Redesigning a minibinder for a fungal YCII-related protein

The surface this binder covers is a largely hydrophobic patch of beta strands, bordered by loops and a short helical stretch. It belongs to a YCII-related domain-containing protein from leotiomyceta. The binder, 88 residues long, lays its second and third helices against it.

The target sequence: MANKVQNEWLIIVPDAEGKLEERMRVRAAHIDNVKKHVDSGFFQMGGAMLRAQPQEQELDISGSIVVARAATAEEVLAVLKEDIYAHTGVWDLKNVQIYPVRALVLSFRIYKHTADESVHM

The starting binder: MSEERRALVEEVEALMREFAEEFERSRPRFLRAGGPPGRLFYAFYVLYQRERQLFEAAVEEGDVEALREAREAMENLREMLRELRARS

Every structure described here, and every gain, loss or tie, is a computed estimate and not a measurement. Each round makes replacements in the parent, the best design so far, and is judged against it.

Round 1. With serine in place of Glu51 and alanine in place of Leu54, both on helix 2, the design is expected to be a much stronger binder. Glu51 only grazes the target's Leu104, and serine makes no lasting contact. Leu54 lies against the target's Arg109, whereas alanine meets Phe108. The binder resettles, gaining contacts with the target's Met49 and Ile65 and giving up others, including a hydrogen bond to Ala103. Smaller side chains may let the helix seat better, though neither replacement can be credited alone. This design becomes the parent.

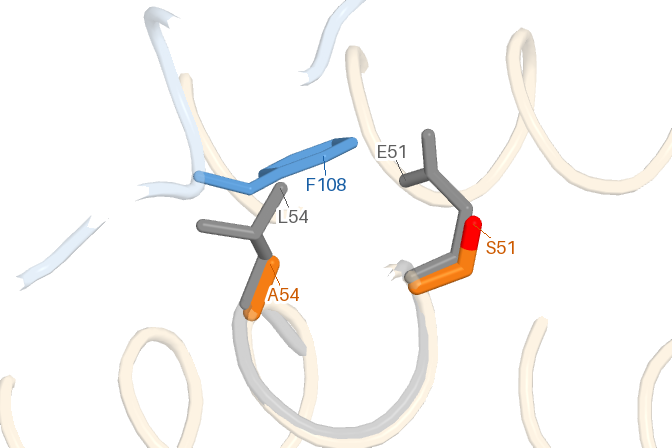
Serine in place of Glu51 and alanine in place of Leu54 near the target's Phe108, with the old binder overlaid on the new pose, old side chains gray, new ones orange and target residues blue. The close-ups each come from a single predicted structure, whose polar contacts are dashed; the discussion ignores those that don't recur across predictions.

Round 2. Asparagine in place of Val46, on helix 2, makes the design less likely to bind, by the model. Valine rests on the target's Ile65. Asparagine instead touches the target's Met49 and hydrogen-bonds to the backbone of Leu50, while the binder moves and its Arg39 leaves Ile12 and Met49. The new bond apparently does not repay the loss of nonpolar packing, and the parent stays.

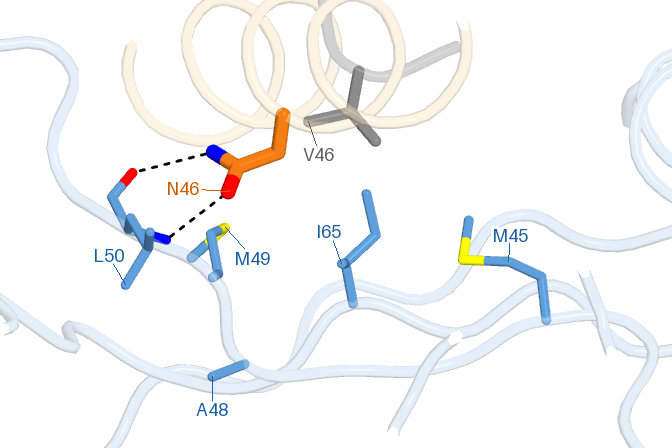
Asparagine in place of Val46, with the target's Met49, Leu50 and Ile65.

Round 3. Tyrosine in place of Leu47, on helix 2, is expected to give a far weaker binder. Leucine nestles against Leu10 and Met45 on the target's strands. With tyrosine the model cannot place the binder reliably, so there are no new contacts to read. A rigid ring with a polar tip is probably too much for this hydrophobic spot.

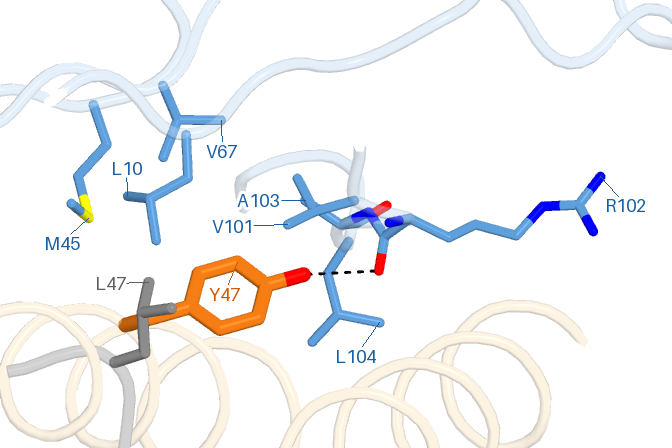
Tyrosine in place of Leu47, with the target's Leu10, Met45 and Leu104.

Round 4. Leucine in place of Tyr42, on helix 2, together with asparagine in place of Val46, leaves the design about as likely to bind, by the model. Tyrosine spans the target's Met49, Leu50 and Ile65, while leucine turns to Arg51. Asparagine keeps valine's contact with Ile65, adds Met49 and bonds to the Leu50 backbone. In the altered pose, new contacts with the target's Gln53 and Leu106 may offset what is lost. The parent is retained.

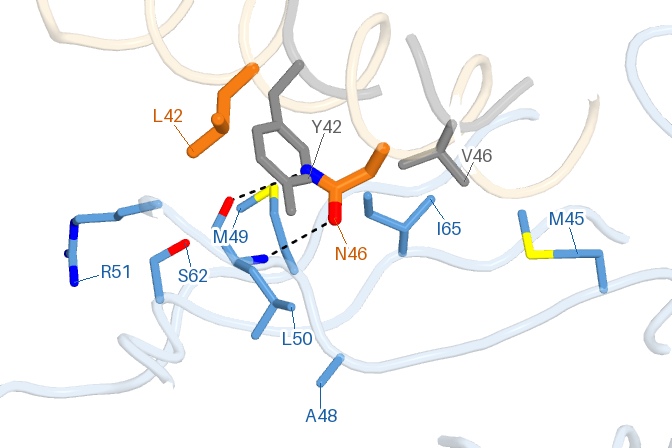
Leucine in place of Tyr42 and asparagine in place of Val46, with the target's Met49, Leu50, Arg51 and Ile65.

Round 5. Arginine in place of Glu69, on helix 3, yields what is expected to be a stronger binder. Glutamate hydrogen-bonds to the target's Ser107, whereas arginine lies against Leu106, and the binder's Glu79 gains a salt bridge to the target's Arg102. Arginine has a long hydrocarbon stem that can cover a leucine while its charge stays in water, which may explain the gain. The new parent carries Ser51, Ala54 and Arg69.

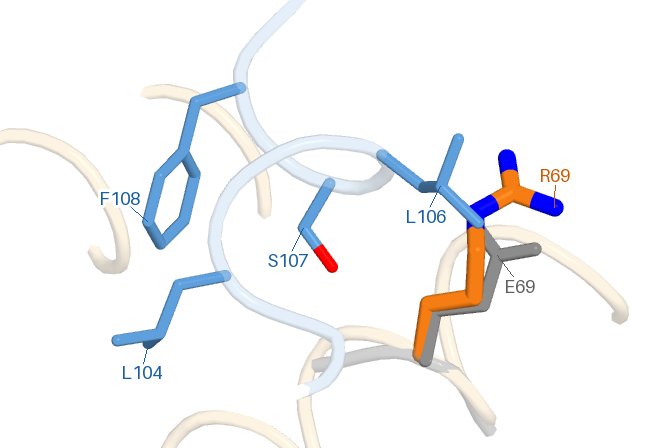
Arginine in place of Glu69, with the target's Leu106 and Ser107.

Round 6. Asparagine in place of Val46, now in the Arg69 parent, leaves the design much less likely to bind, by the model. Here valine contacts both Met45 and Ile65 of the target, while asparagine merely brushes Ala48, Met49 and Ile65. The binder slips, and its Tyr42 loses Met49 and Leu50, including a backbone hydrogen bond. Valine seems to help hold its neighbor in position.

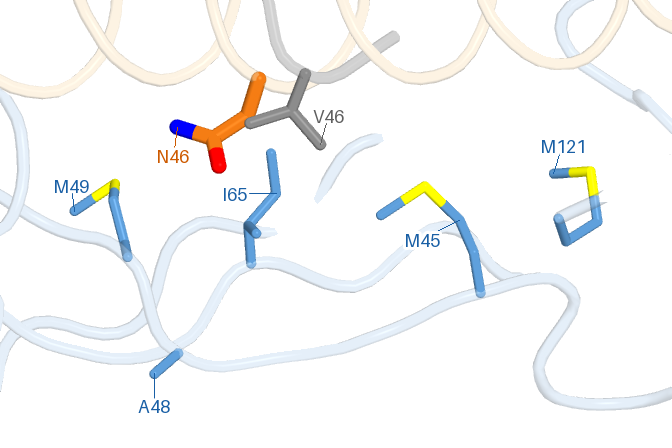
Asparagine in place of Val46, with the target's Met45, Ala48, Met49 and Ile65.

Round 7. On its own, leucine in place of Tyr42 is expected to make a much weaker binder. In this parent the tyrosine covers the target's Met49, Leu50 and Ile65 and hydrogen-bonds to the Leu50 backbone. Leucine, shorter and without a hydroxyl, retains only Met49. As the binder moves, its Ala43 and Val46 part from the target's Leu10 and Met45. Hydrophobicity alone appears insufficient here.

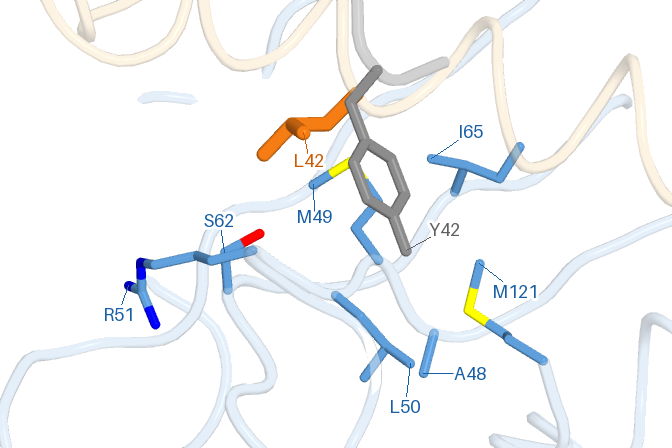
Leucine in place of Tyr42, with the target's Met49, Leu50 and Ile65.

Round 8. The design with leucine in place of Tyr42 and phenylalanine in place of Arg50, on helix 2, is far less likely to bind, by the model. Phenylalanine preserves arginine's contacts with the target's Met45 and Tyr111 and adds Gly46. Leucine, however, hardly reaches the target, and the binder's Arg39 loses its packing against Gln97. Since Leu42 alone costs heavily, the effect of phenylalanine cannot be separated out.

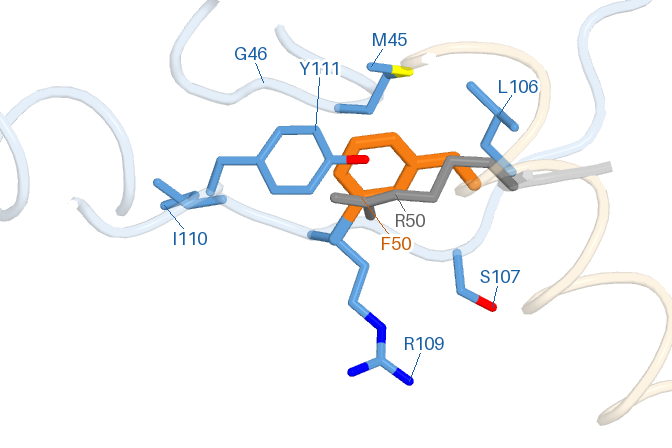
Phenylalanine in place of Arg50, with the target's Met45, Gly46 and Tyr111.

Round 9. Pairing asparagine in place of Val46 with phenylalanine in place of Arg50 gives a design expected to be a much weaker binder. The ring spreads beyond the target's Met45 and Tyr111 to Gly46, Gly47, Ile65 and His113. Asparagine trades Met45 for Met49 and bonds to the Leu50 backbone, but the binder's Tyr42 loses its own bond there. Broader contact at one position does not rescue the design.

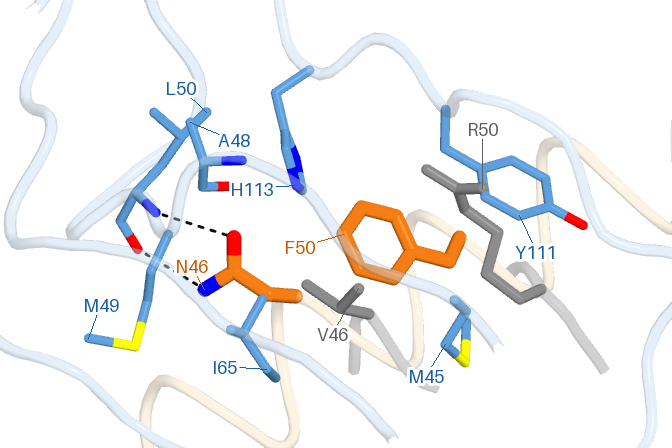
Phenylalanine in place of Arg50 and asparagine in place of Val46, with the target's Met45, Leu50, Ile65, Tyr111 and His113.

Round 10. With asparagine in place of Val46 and glutamate in place of Gln53, on helix 2, binding is much less likely, by the model. Glutamine lies against the target's Tyr111 and hydrogen-bonds to it, while glutamate only skims His113. Asparagine holds just Ile65, and the binder's Tyr42 again lets go of Met49 and Leu50. Asn46 alone could account for the drop, so glutamate's share is uncertain.

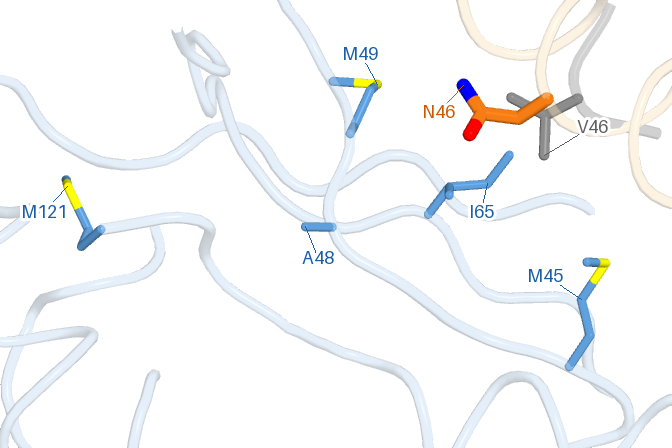
Asparagine in place of Val46, with the target's Met45, Met49 and Ile65.

Round 11. Serine in place of Met80, on helix 3, produces what is expected to be a far weaker binder. Methionine reaches Val101 in a target loop, whereas serine makes no stable contact. The binder also changes position, drawing its Val46 away from the target's Met45. The long nonpolar side chain probably anchors this end of the helix.

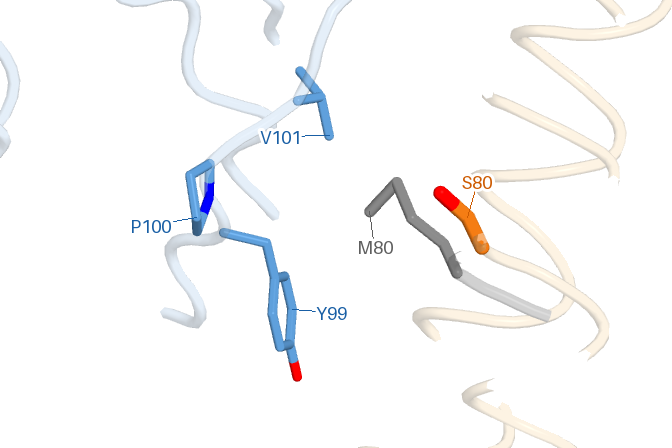
Serine in place of Met80, with the target's Tyr99, Pro100 and Val101.

Round 12. Leucine in place of Tyr42 and asparagine in place of Val46, combined in the Arg69 parent, make the design much less likely to bind, by the model. Leucine exchanges tyrosine's contacts for the target's Arg51, and asparagine keeps only Ile65. The pair is neutral in round 4, but here neither residue bonds to Leu50 and the compensating contacts do not appear. What a replacement costs can depend on the parent.

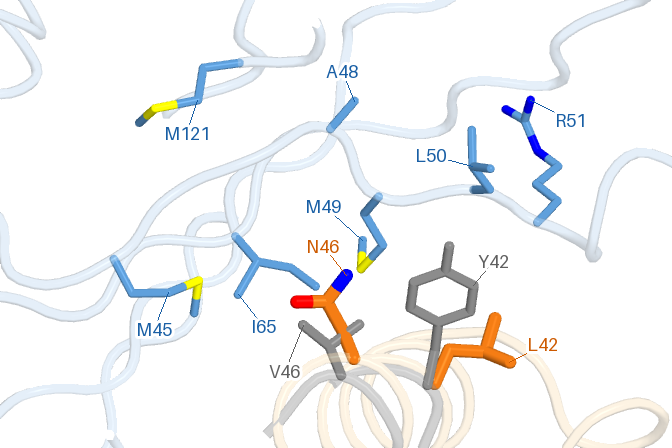
Leucine in place of Tyr42 and asparagine in place of Val46, with the target's Met45, Leu50, Arg51 and Ile65.

Round 13. A design with tyrosine in place of Arg39, on helix 2, is expected to be a much weaker binder. Arginine stretches across the target's Ile12, Pro14 and Met49 and hydrogen-bonds to Gln97. The tyrosine variant has no trustworthy modelled arrangement on the target. A stiff ring presumably cannot copy arginine's flexible stem and polar tip.

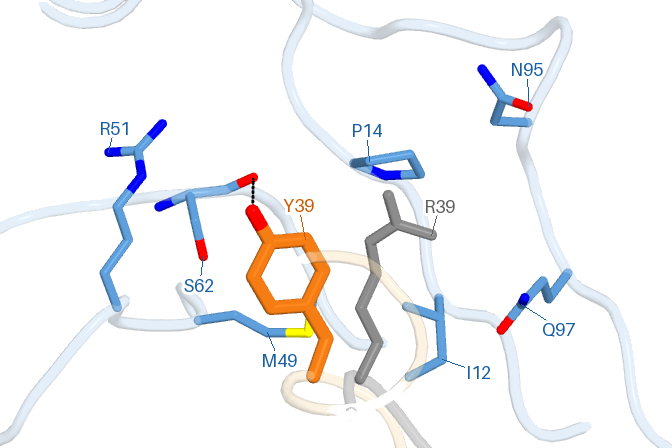
Tyrosine in place of Arg39, with the target's Ile12, Pro14, Met49 and Gln97.

Round 14. Asparagine in place of Met80 leaves the design far less likely to bind, by the model. Methionine's contact with the target's Val101 dwindles to a glancing one, and a new contact between the binder's Phe44 and the target's Leu10 does not compensate. Like serine, asparagine seems too short and polar to cover the valine.

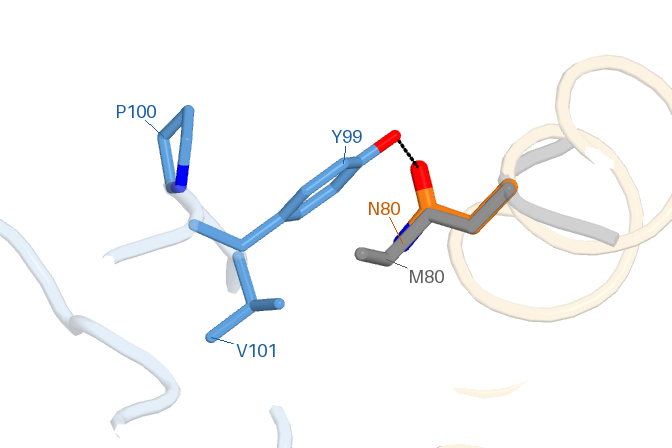
Asparagine in place of Met80, with the target's Tyr99, Pro100 and Val101.

Round 15. Glutamate in place of Ala14, on helix 1, along with leucine in place of Tyr42, is expected to give a far weaker binder. Position 14 has no persistent contact with the target before or after. Leucine swings to the target's Arg51, and the displaced binder gives up contacts with Leu10, Met45 and Met49. As in round 7, losing the tyrosine is the likely cause.

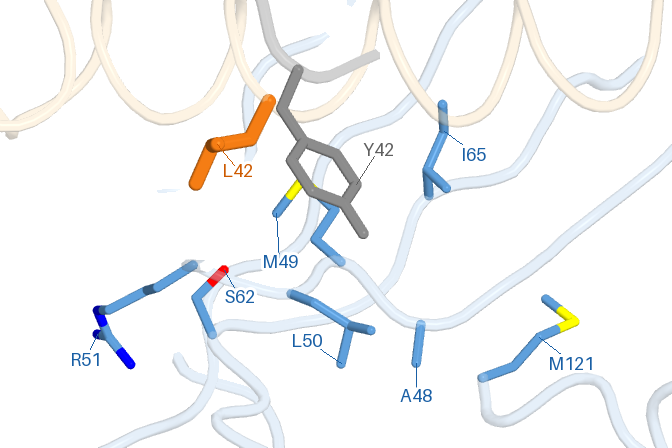
Leucine in place of Tyr42, with the target's Met49, Leu50, Arg51 and Ile65.

Round 16. By the model, tyrosine in place of Glu72, on helix 3, makes binding much less likely. Both side chains touch the target's Ala103, but only glutamate forms a salt bridge with Arg102. The binder moves, its Asn76 and Glu79 lose their packing and salt bridge, respectively, with that arginine, and its Tyr42 loses the bond to Leu50. The negative charge seems to steady a wider network.

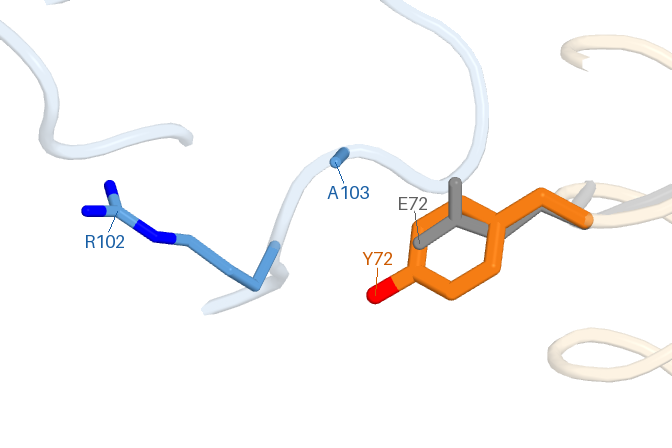
Tyrosine in place of Glu72 by the target's Arg102 and Ala103, with the old binder overlaid on the new pose.

Round 17. With leucine in place of Tyr42 and glutamate in place of Ala57, on helix 2, the design is expected to be a much weaker binder. Leucine again keeps only the target's Met49. Alanine just grazes the target's Ile110, while glutamate puts a negative charge near Asp116. Repulsion may add to the cost, though Leu42 alone is enough to explain it.

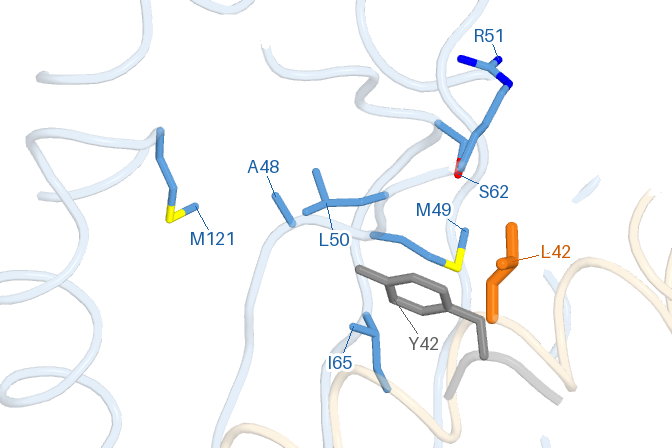
Leucine in place of Tyr42, with the target's Met49, Leu50 and Ile65.

Round 18. Isoleucine in place of Ala54 makes the design less likely to bind, by the model. In this parent alanine sits against the target's Ser107, whereas isoleucine contacts Leu106. That hydrophobic pairing looks reasonable, so the contacts do not explain the decline. A branched side chain may fit the space or the helix less well.

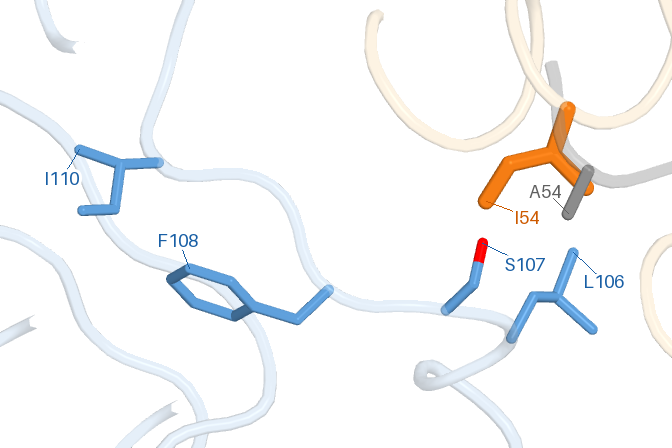
Isoleucine in place of Ala54, with the target's Leu106, Ser107 and Phe108.

The best design overall is the one from round 5, which carries Ser51, Ala54 and Arg69. Its interface is modelled with confidence, and it is expected to be a much stronger binder than the starting design.

Its sequence: MSEERRALVEEVEALMREFAEEFERSRPRFLRAGGPPGRLFYAFYVLYQRSRQAFEAAVEEGDVEALRRAREAMENLREMLRELRARS

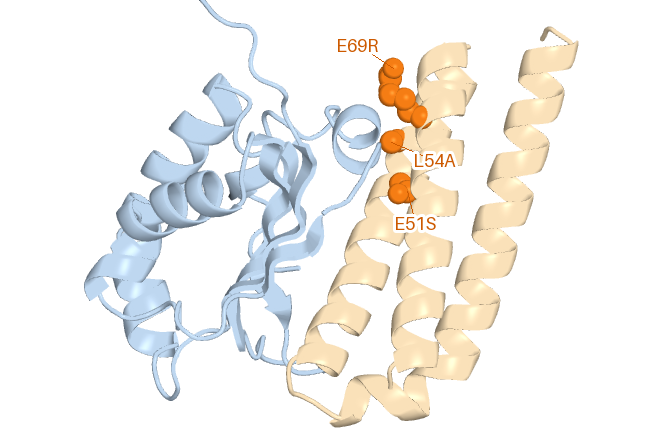
The final complex, with the target pale blue, the binder pale orange and the side chains that differ from the start as orange spheres.

On the target's strands, the predictions favor a close nonpolar fit from helix 2. The binder's Leu40, Ala43, Val46 and Leu47 cover the target's Leu10, Ile12, Met45, Ile65 and Tyr99. Beside them, binder positions 39 and 42 do best with side chains that both pack and hydrogen-bond: arginine reaching Gln97 and tyrosine reaching the Leu50 backbone. Farther along, alanine is favored at 54, with serine at 51 supported only as its companion. The binder's Arg50 and Gln53 meet the target's Tyr111, though neither is tested alone.

On helix 3, the predictions favor arginine at 69 against the target's Leu106, a long nonpolar residue at 80 against Val101, and a negative charge at 72, which joins Asn76 and Glu79 around the target's Arg102. They argue against tyrosine at binder positions 39, 47 and 72, leucine at 42, isoleucine at 54, and short polar side chains at 46 and 80.